Redesigning a minibinder against a Sphingobium DUF86 protein

The target was a DUF86 domain-containing protein from Sphingobium, with this sequence: MRIADRDANRLELILQLIADIERRLATMTIEMFLADRDERDLTAYRLATIGEETRQLSDALKNRHDLPWIQIYGMRNVVFHDYVSVDPDLIWGVAKSRLAALEAMCRAELDQHPS

The site was a mostly helical surface with a few loop residues, and the design began as a 78-residue minibinder: MTEEEYEKVYKAAQKFKKEIESGALSDDEVDYKAFVIFNLLEEFANNKELPEEIRKNSKKLIDELNKVLKKYEKRARQ

Predicted complex (target, then binder):
């Protein structure tokens, strides 16, 4: 599989995961989220997957965009750390407020992907 | 959200800056601490309910950390 095809597959998965997070959280308050262990674990898993898929994107793609790449990569480790002991609403804050630039980059790259 | 939480994050961010500069952290540790610390600093920088001094200090620290991380990124991930 070509590098460009692998990037496109990853971008599509990242977009799907962002949409899944938005769908699940659209009708929730932070209080509902913090009280629901299954939703917290599911969102953490999705964020971690987004972080790893983003890390695996090609350098050529990443060099076209000025994103906080190291910060985004760090999401991949959220399921391996005790995120409750750091900030119990960190997962919520990232999921609700920090994915828009990554989403926009994914859409821009997919619009330019050769068919 | 609270000034007490800000003080803890501020201390963690200053420690993180020193750890990056000294090369004390693995790439995985840098990535995760960057994820946590930047997101918390962004929360403080944009929280209108917090004193302006805290918001400005958070923005300044974000800028300082970005400079250190860009230098680290060139050195460590060539």
């Amino acid at each position: 599989m070509r590098i460009a095809d692998r990037d496109a597959n990853r971008l599509e998965l990242i977009l799907q995961l962002i949409a899944d997070i938005e769908r699940r959280l659209a009708t929730m308050t932070i209080e509902m989220f913090l009280a629901d262990r299954d939703e917290r674990d599911l969102t953490a898993y999705r964020l971690a997957t987004i972080g790893e898929e983003t890390r695996q994107l090609s350098d050529a793609l990443k060099n076209r965009h000025d994103l906080p790449w190291i910060q985004i990569y760090g999401m991949r480790n959220v399921v391996f750390h005790d995120y409750v002991s750091v900030d119990p609403d960190l997962i919520w804050g990232v999921a609700k407020s920090r994915l828009a630039a990554l989403e926009a980059m994914c859409r821009a790259e997919l619009d330019q992907h050769p068919s | 959200m609270t000034e007490e939480e800000y003080e803890k994050v501020y201390k963690a961010a200053q420690k993180f800056k020193k750890e990056i500069e000294s090369g004390a952290l693995s790439d995985d540790e840098v990535d995760y601490k960057a994820f946590v610390i930047f997101n918390l600093l962004e929360e403080f920088a944009n929280n209108k309910e917090l004193p302006e001094e805290i918001r400005k200090n958070s923005k300044k620290l974000i800028d300082e950390l970005n400079k250190v991380l860009k230098k680290y990124e060139k050195r460590a991930r060539q």

On the target, Ile70, Gln71, Tyr73 and Arg76 lined one part of the site. Met75, Val78, Val86, Leu90 and Val94 offered nonpolar surface, while Asp66, Asp87 and Arg98 added further charges. The binder faced the site with its second and third helices. Nothing was tested at the bench: all structures and effects on binding were computed predictions. Each variant was made from, and compared with, the best design so far, called the parent sequence.

1. The substitution p.Ala34Gly removed a helix 2 methyl group that had rested against target Gln71. The variant ranked worse. It could not be placed reliably on the target, so the reason is a guess, but glycine both gives up that contact and tends to loosen a helix.

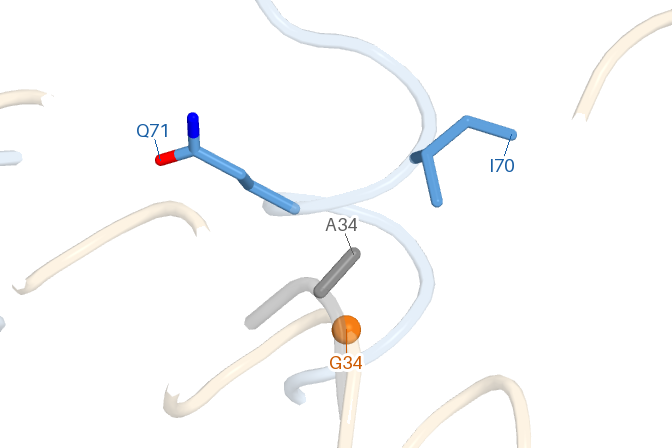
The p.Ala34Gly site with target Ile70 and Gln71, with the old side chain in gray, the new in orange and target residues in blue. Dashes in these pictures mark polar contacts in a single prediction; the text goes by what most predictions agree on, which may be fewer bonds.

2. In p.Tyr32Arg/p.Tyr72His, two binder tyrosines were replaced: Tyr32 in helix 2 had lain against target Asn77 and His81, and Tyr72 in helix 3 against target Ile70. The pair ranked worse than the parent sequence, and no dependable complex emerged. Lost tyrosine packing may have been responsible, at either position or both.

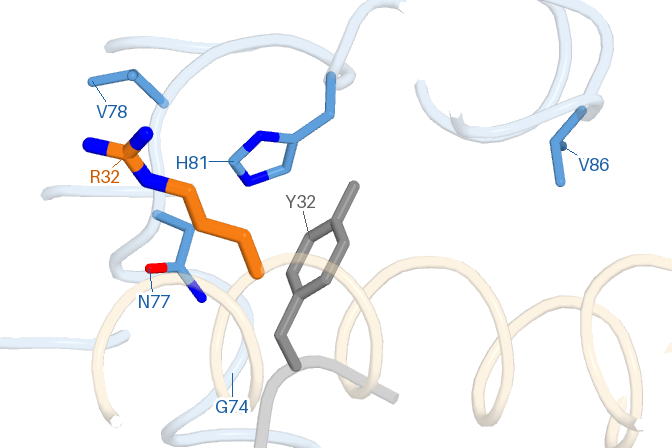
The p.Tyr32Arg site among target Gly74, Asn77, Val78, His81 and Val86.

3. With p.Ala34Leu, the alanine touching target Gln71 became a larger, branched hydrocarbon. A worse ranking followed, with the binder's placement uncertain. Leucine suits helices well, so crowding against the target seemed a likelier cause than damage to the fold.

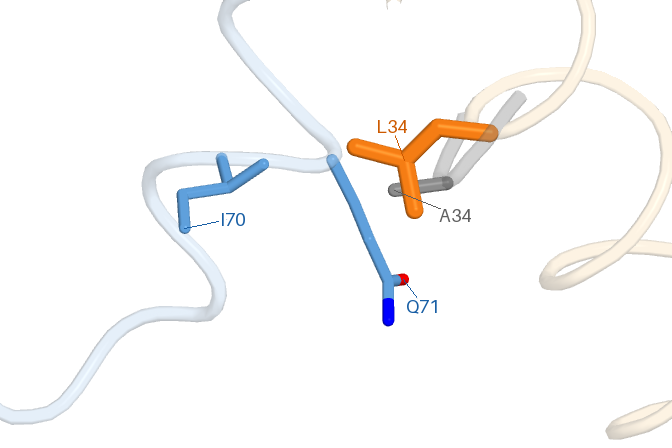
The p.Ala34Leu substitution beside target Ile70 and Gln71.

4. Both charges were preserved in p.Glu42Asp/p.Arg77Lys. Binder Glu42, in helix 2, had only grazed target Arg98, and binder Arg77, in helix 3, had brushed target Ile70 and Tyr73. This variant ranked worse and had no well-defined position on the target. Such light contacts did not explain the result.

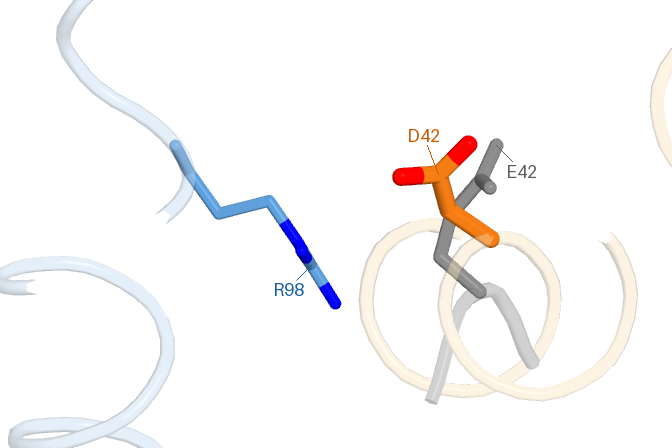
The p.Glu42Asp substitution near target Arg98.

5. The variant p.Asp31His/p.Ala34Thr altered successive turns of helix 2. Binder Asp31 had touched target Tyr73 and Arg76, forming a salt bridge with the arginine, while binder Ala34 had met target Gln71. It ranked about level with the parent sequence and was not kept. His31 lay against target Ile70 and Tyr73 and hydrogen-bonded to Arg76, and Thr34 touched target Ile70 and Gln71. The added packing may have offset the lost salt bridge.

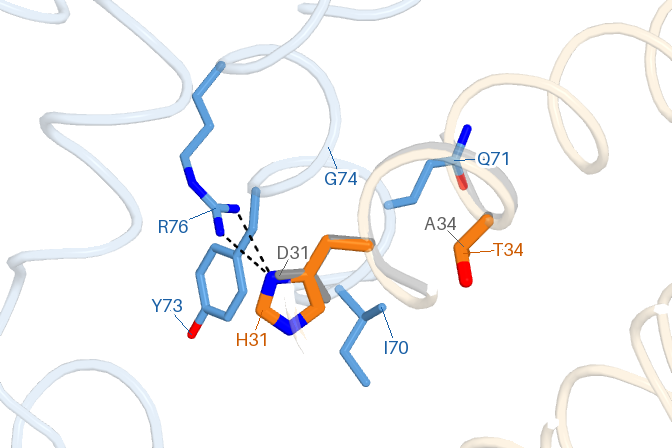
The p.Asp31His/p.Ala34Thr pair with target Ile70, Gln71, Tyr73 and Arg76.

6. Next, p.Asp31Phe put an aromatic ring in place of the carboxylate that had paired with target Arg76 beside Tyr73. The ranking was essentially unchanged, and the parent sequence stayed. Phe31 covered target Ile70 and Tyr73 but could not form the salt bridge, which suggested a roughly even exchange of charge pairing for nonpolar contact.

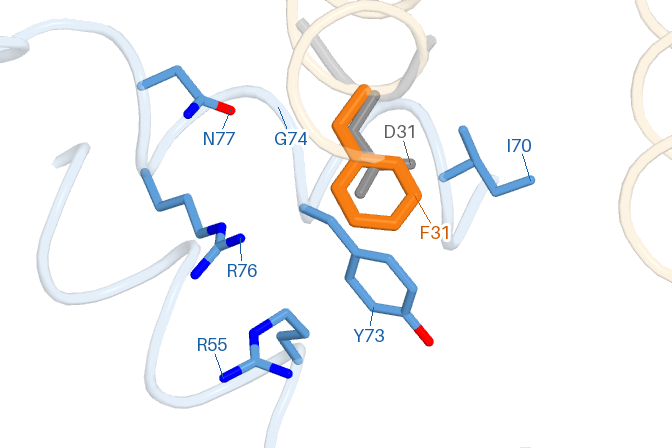
The p.Asp31Phe site with target Arg55, Ile70, Tyr73 and Arg76.

7. Two acids were removed in p.Asp28His/p.Glu73Phe. Binder Asp28, in helix 2, had formed a salt bridge with target Arg76, and binder Glu73, in helix 3, had leaned on target Ile70. Together the substitutions ranked worse, without a trustworthy docking arrangement. Either the loss of the ion pair or the bulk of the new ring could have been the cause.

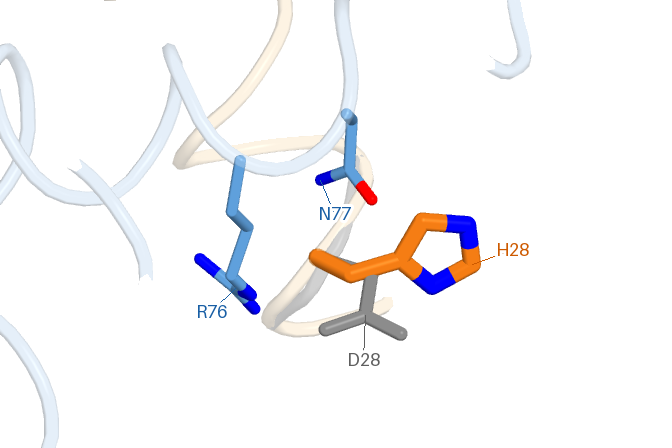
The p.Asp28His substitution, superposed on the parent's pose, with target Arg76 and Asn77.

8. The substitution p.Asp31Glu added one methylene to the acid that had contacted target Tyr73 and Arg76. It ranked better and became the parent sequence. Glu31 kept the salt bridge to target Arg76 and the contact with Tyr73, and also reached Ile70; elsewhere, binder Lys70 gained a salt bridge to target Asp66. Histidine and phenylalanine had reached that isoleucine only at the expense of the ion pair, so glutamate's advantage probably lay in providing both.

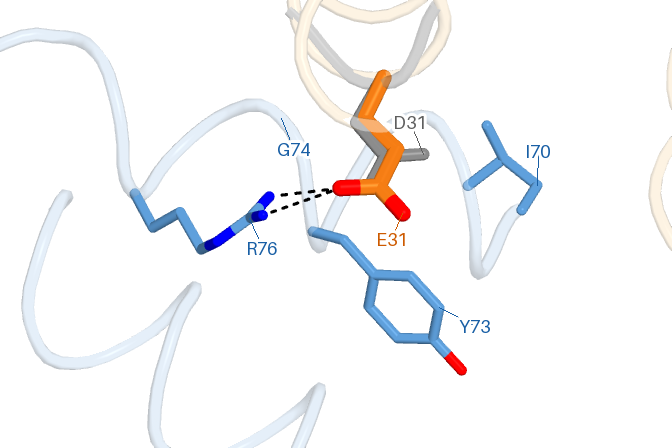
The p.Asp31Glu substitution facing target Ile70, Tyr73, Gly74 and Arg76.

9. In p.Phe38Tyr/p.Leu40Tyr, helix 2 received two tyrosines. Binder Phe38 had rested on target Gln71, whereas Leu40 had no consistent partner in this parent. The variant ranked better, and both substitutions were carried forward. Tyr38 spanned target Pro68 and Gln71, while Tyr40 hydrogen-bonded to target Asp87 and lay against Leu90. Binder Glu43 also gained packing and a salt bridge with target Arg98, and binder Leu69 met target Gln71. A ring tipped with a hydroxyl plausibly suited the neighboring leucine and aspartate, though neither substitution was tested alone.

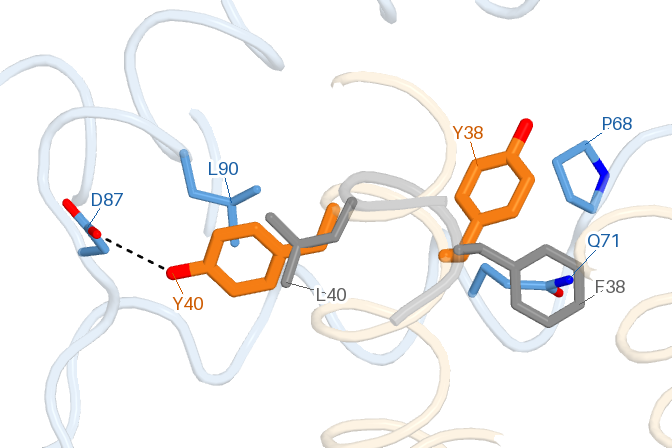
The p.Phe38Tyr/p.Leu40Tyr pair with target Pro68, Gln71, Asp87 and Leu90.

10. With p.Asn39Ser, a shorter side chain replaced a helix 2 amide. Asn39 had touched target Leu90 and Val94 and hydrogen-bonded with Arg98, partly through backbone. The result ranked worse. Ser39 retained only target Leu90; binder Glu43 also stopped packing against target Arg98, and binder Lys70 lost a hydrogen bond to the backbone of target Leu67. Serine's shorter reach, together with these other losses, probably accounted for the decline in this background.

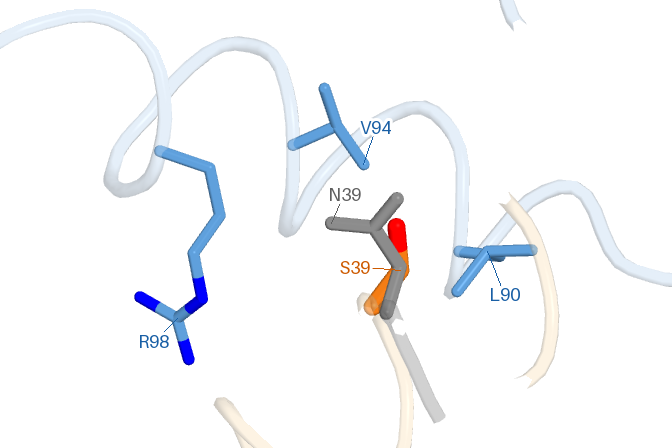
The p.Asn39Ser site with target Leu90, Val94 and Arg98.

11. The substitution p.Ala34Gln introduced a long polar side chain where alanine had met target Gln71. It ranked far worse, and the binder found no convincing seat. Taken with leucine, and with the smaller threonine tolerated in a pair, this pointed to limited room at position 34.

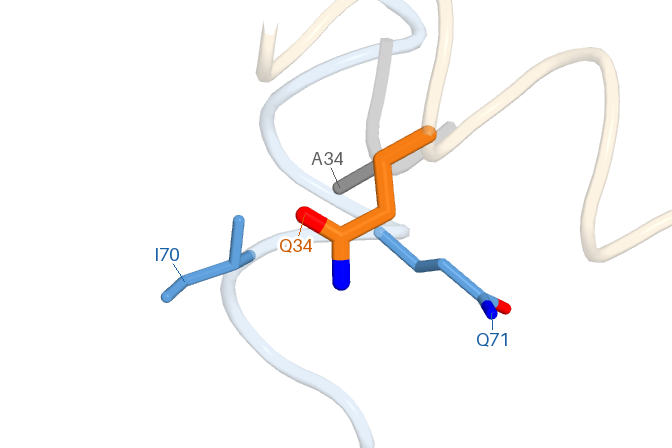
The p.Ala34Gln substitution next to target Ile70 and Gln71.

12. The variant p.Tyr32Leu/p.Asn39Asp replaced the ring then lying on target Asn77 and Val86, along with the amide engaging target Leu90, Val94 and Arg98. The ranking was far worse, with no reliable complex to inspect. Aspartate might be expected to welcome a nearby arginine, but it would also have to shed water beside nonpolar residues. That cost, the missing ring, or both may have mattered.

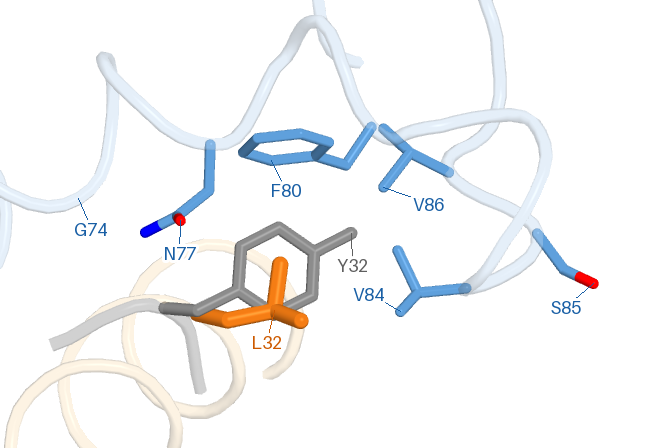
The p.Tyr32Leu site with target Asn77, Phe80, Val84 and Val86.

13. In p.Glu31Lys/p.Phe35Tyr, helix 2 underwent a charge reversal and gained a hydroxyl. Binder Glu31 had touched target Tyr73 and paired with Arg76, while binder Phe35 had nestled among target Gly74, Met75, Val78, Val86 and Val94. This combination ranked far worse, and its placement was unresolved. Lysine probably faced repulsion from the arginine, and the hydroxyl may have fitted poorly in nonpolar surroundings, but the effects could not be separated.

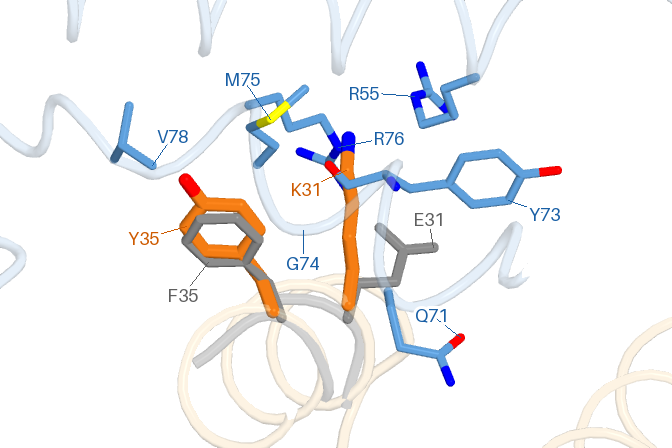
The p.Glu31Lys/p.Phe35Tyr pair, superposed on the parent's pose, with target Tyr73, Gly74, Met75, Arg76 and Val78.

14. Two side chains became smaller in p.Tyr38Val/p.Glu73Asp. Binder Tyr38 had covered target Pro68 and Gln71, and binder Glu73 had touched target Ile70. Ranking better, this variant became the parent sequence. Val38 still met target Gln71, and Asp73 still met target Ile70. Binder Tyr32 gained contact with target His81, as did binder Arg77 with target Asp59, although binder Glu43 lost its packing on target Arg98 and binder Lys70 its bond to the target Leu67 backbone. The smaller residues may have let the helices settle differently; neither could be credited alone.

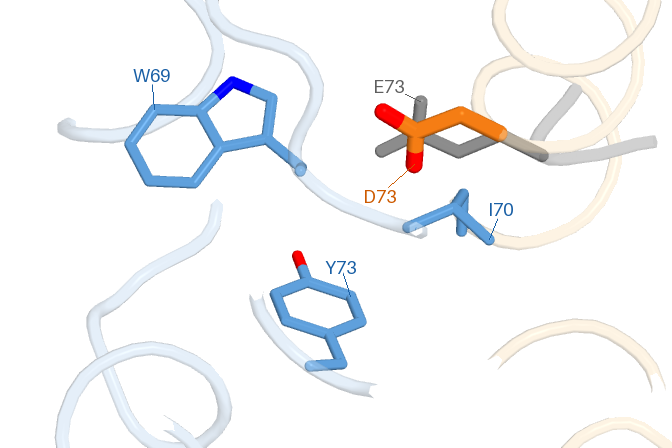
The p.Glu73Asp substitution near target Trp69, Ile70 and Tyr73.

15. The variant p.Glu43Met/p.Lys74Glu removed a helix 2 acid paired with target Arg98 and reversed a helix 3 charge that had no regular target partner. It ranked about the same and was set aside. Met43 lay against target Asp89 and Leu90, while binder Glu74 remained unengaged. Binder Glu42 took over the salt bridge to target Arg98, and binder Tyr32 lost target His81. The neighboring acid apparently compensated for the one removed.

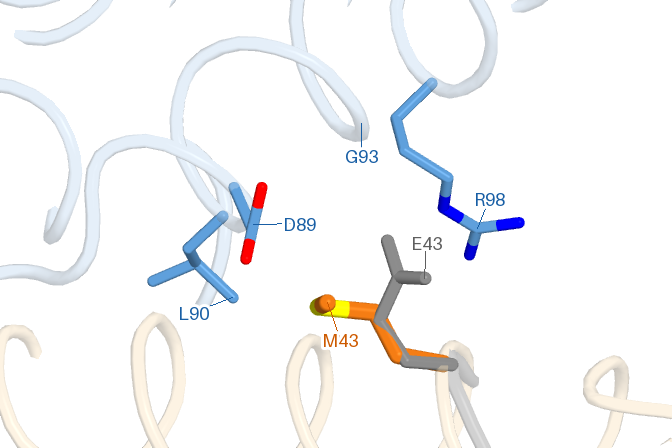
The p.Glu43Met site with target Asp89, Leu90, Gly93 and Arg98.

16. With p.Glu31Lys/p.Ala34Gly, lysine replaced the glutamate that had lain along target Ile70 and Tyr73 and paired with Arg76, and the methyl touching target Gln71 was removed. The variant ranked far worse and yielded no credible arrangement. Glycine had already been unfavorable alone in an earlier parent, and a positive charge facing the arginine plausibly added to the penalty.

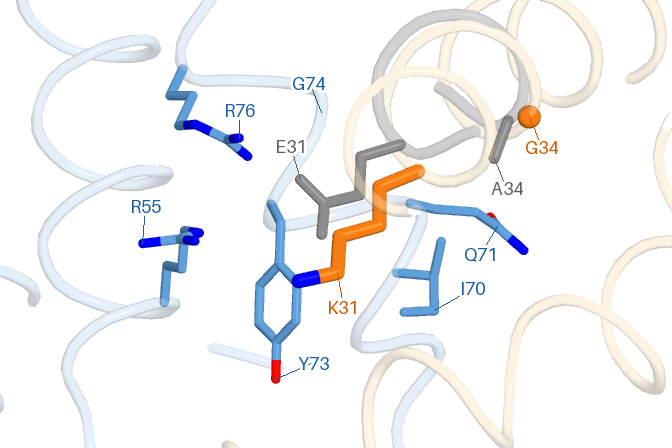
The p.Glu31Lys/p.Ala34Gly pair, superposed on the parent's pose, with target Ile70, Gln71, Tyr73 and Arg76.

17. In p.Ile20Val/p.Asn39Ser, a helix 1 residue without lasting target contact changed together with the asparagine that had touched target Leu90 and Val94 and hydrogen-bonded to Arg98. The two designs ranked about equally, so the parent sequence was retained. Val20 stayed off the interface, and Ser39 again touched only target Leu90. The contacts did not show why serine was tolerated this time; the changed parent or the accompanying valine may have mattered.

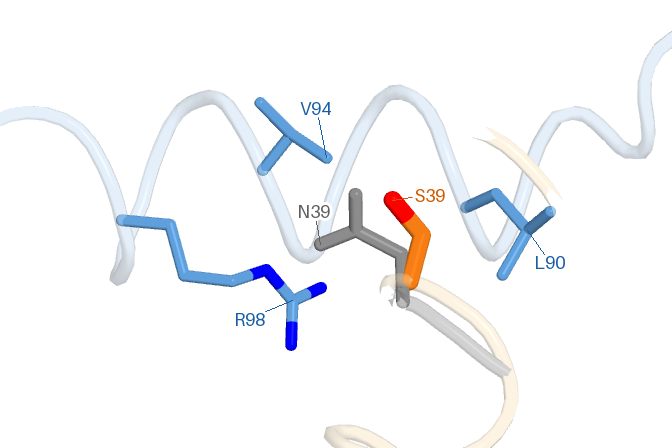
The p.Asn39Ser substitution alongside target Leu90, Val94 and Arg98.

18. Adjacent residues were enlarged in p.Val38Arg/p.Asn39Trp. Binder Val38 had met target Gln71, and Asn39 had engaged target Leu90, Val94 and Arg98. A far worse ranking resulted. Arg38 reached target Pro68 and Gln71, and Trp39 covered target Asp89, Leu90 and Val94 but lacked the hydrogen bond to Arg98. Binder Tyr32 shifted from target Val86 to Val78, and binder Phe35 picked up target Gln71 and Leu90. Binder Tyr40 lost target Leu90, and binder Arg77 lost a hydrogen bond to target Asn63. The added bulk seemed to buy local contact by disturbing the wider fit.

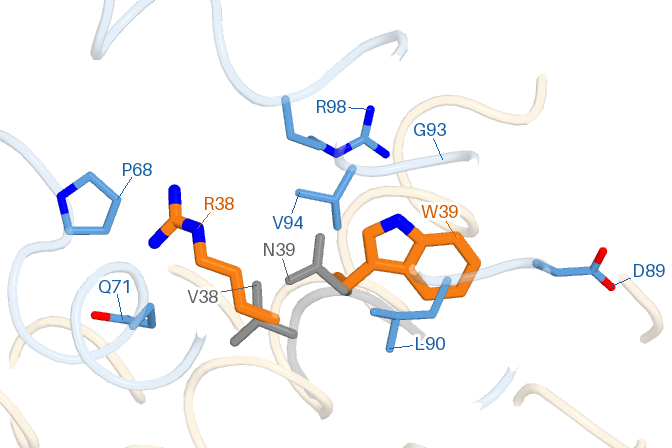
The p.Val38Arg/p.Asn39Trp pair with target Pro68, Gln71, Asp89, Leu90, Val94 and Arg98.

19. The substitution p.Ile54Val trimmed a helix 3 residue that had no persistent contact with the target. The ranking hardly moved, and the change was not adopted. Val54 was likewise unengaged, and the fold presumably absorbed the small difference.

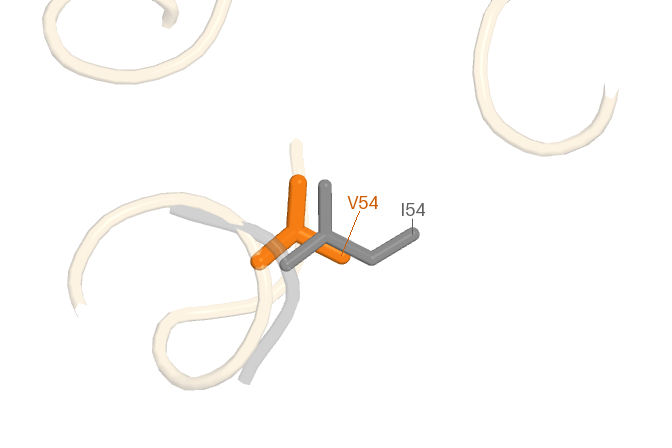
The p.Ile54Val site, with no target residue near enough to draw.

The best design overall was variant 14, which differed from the start by p.Asp31Glu/p.Phe38Val/p.Leu40Tyr/p.Glu73Asp. It ranked far better than the starting design, and its interface was predicted with confidence. Its sequence was: MTEEEYEKVYKAAQKFKKEIESGALSDDEVEYKAFVIVNYLEEFANNKELPEEIRKNSKKLIDELNKVLKKYDKRARQ

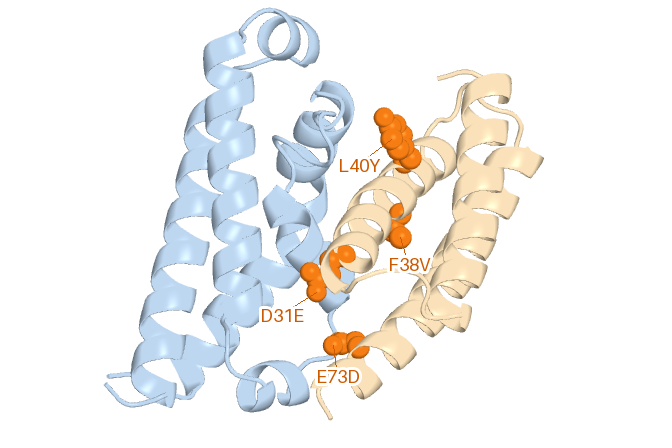
The final complex, with the target in pale blue, the binder in pale orange and side chains that differ from the start as orange spheres.

The predictions favored an interface carried mainly by binder helix 2. Acids at positions 28 and 31 paired with target Arg76, and glutamate at 31, long enough to reach target Ile70 as well, was the only improvement isolated by a single substitution. The preferred design had Tyr32 against target Asn77, His81 and Val86, a compact Ala34 against target Gln71, and Phe35 on the nonpolar patch around target Met75. Further along, Asn39 and Tyr40 combined packing on target Leu90 with hydrogen bonds to target Arg98 and Asp87, respectively, and an acid at binder position 42 or 43 paired with that arginine. Helix 3 lent support, gathering Leu69, Tyr72 and Asp73 around target Ile70 and pairing its Lys70 with target Asp66. The smaller Val38 and Asp73 were favored as a pair.

The predictions argued against glycine, leucine or glutamine at binder position 34, and serine at 39 was at best neutral. On the less certain evidence of paired substitutions, they also disfavored lysine at 31, replacing Asp28, Tyr32 or Phe35, aspartate at 39, and crowding positions 38 and 39 with large side chains together.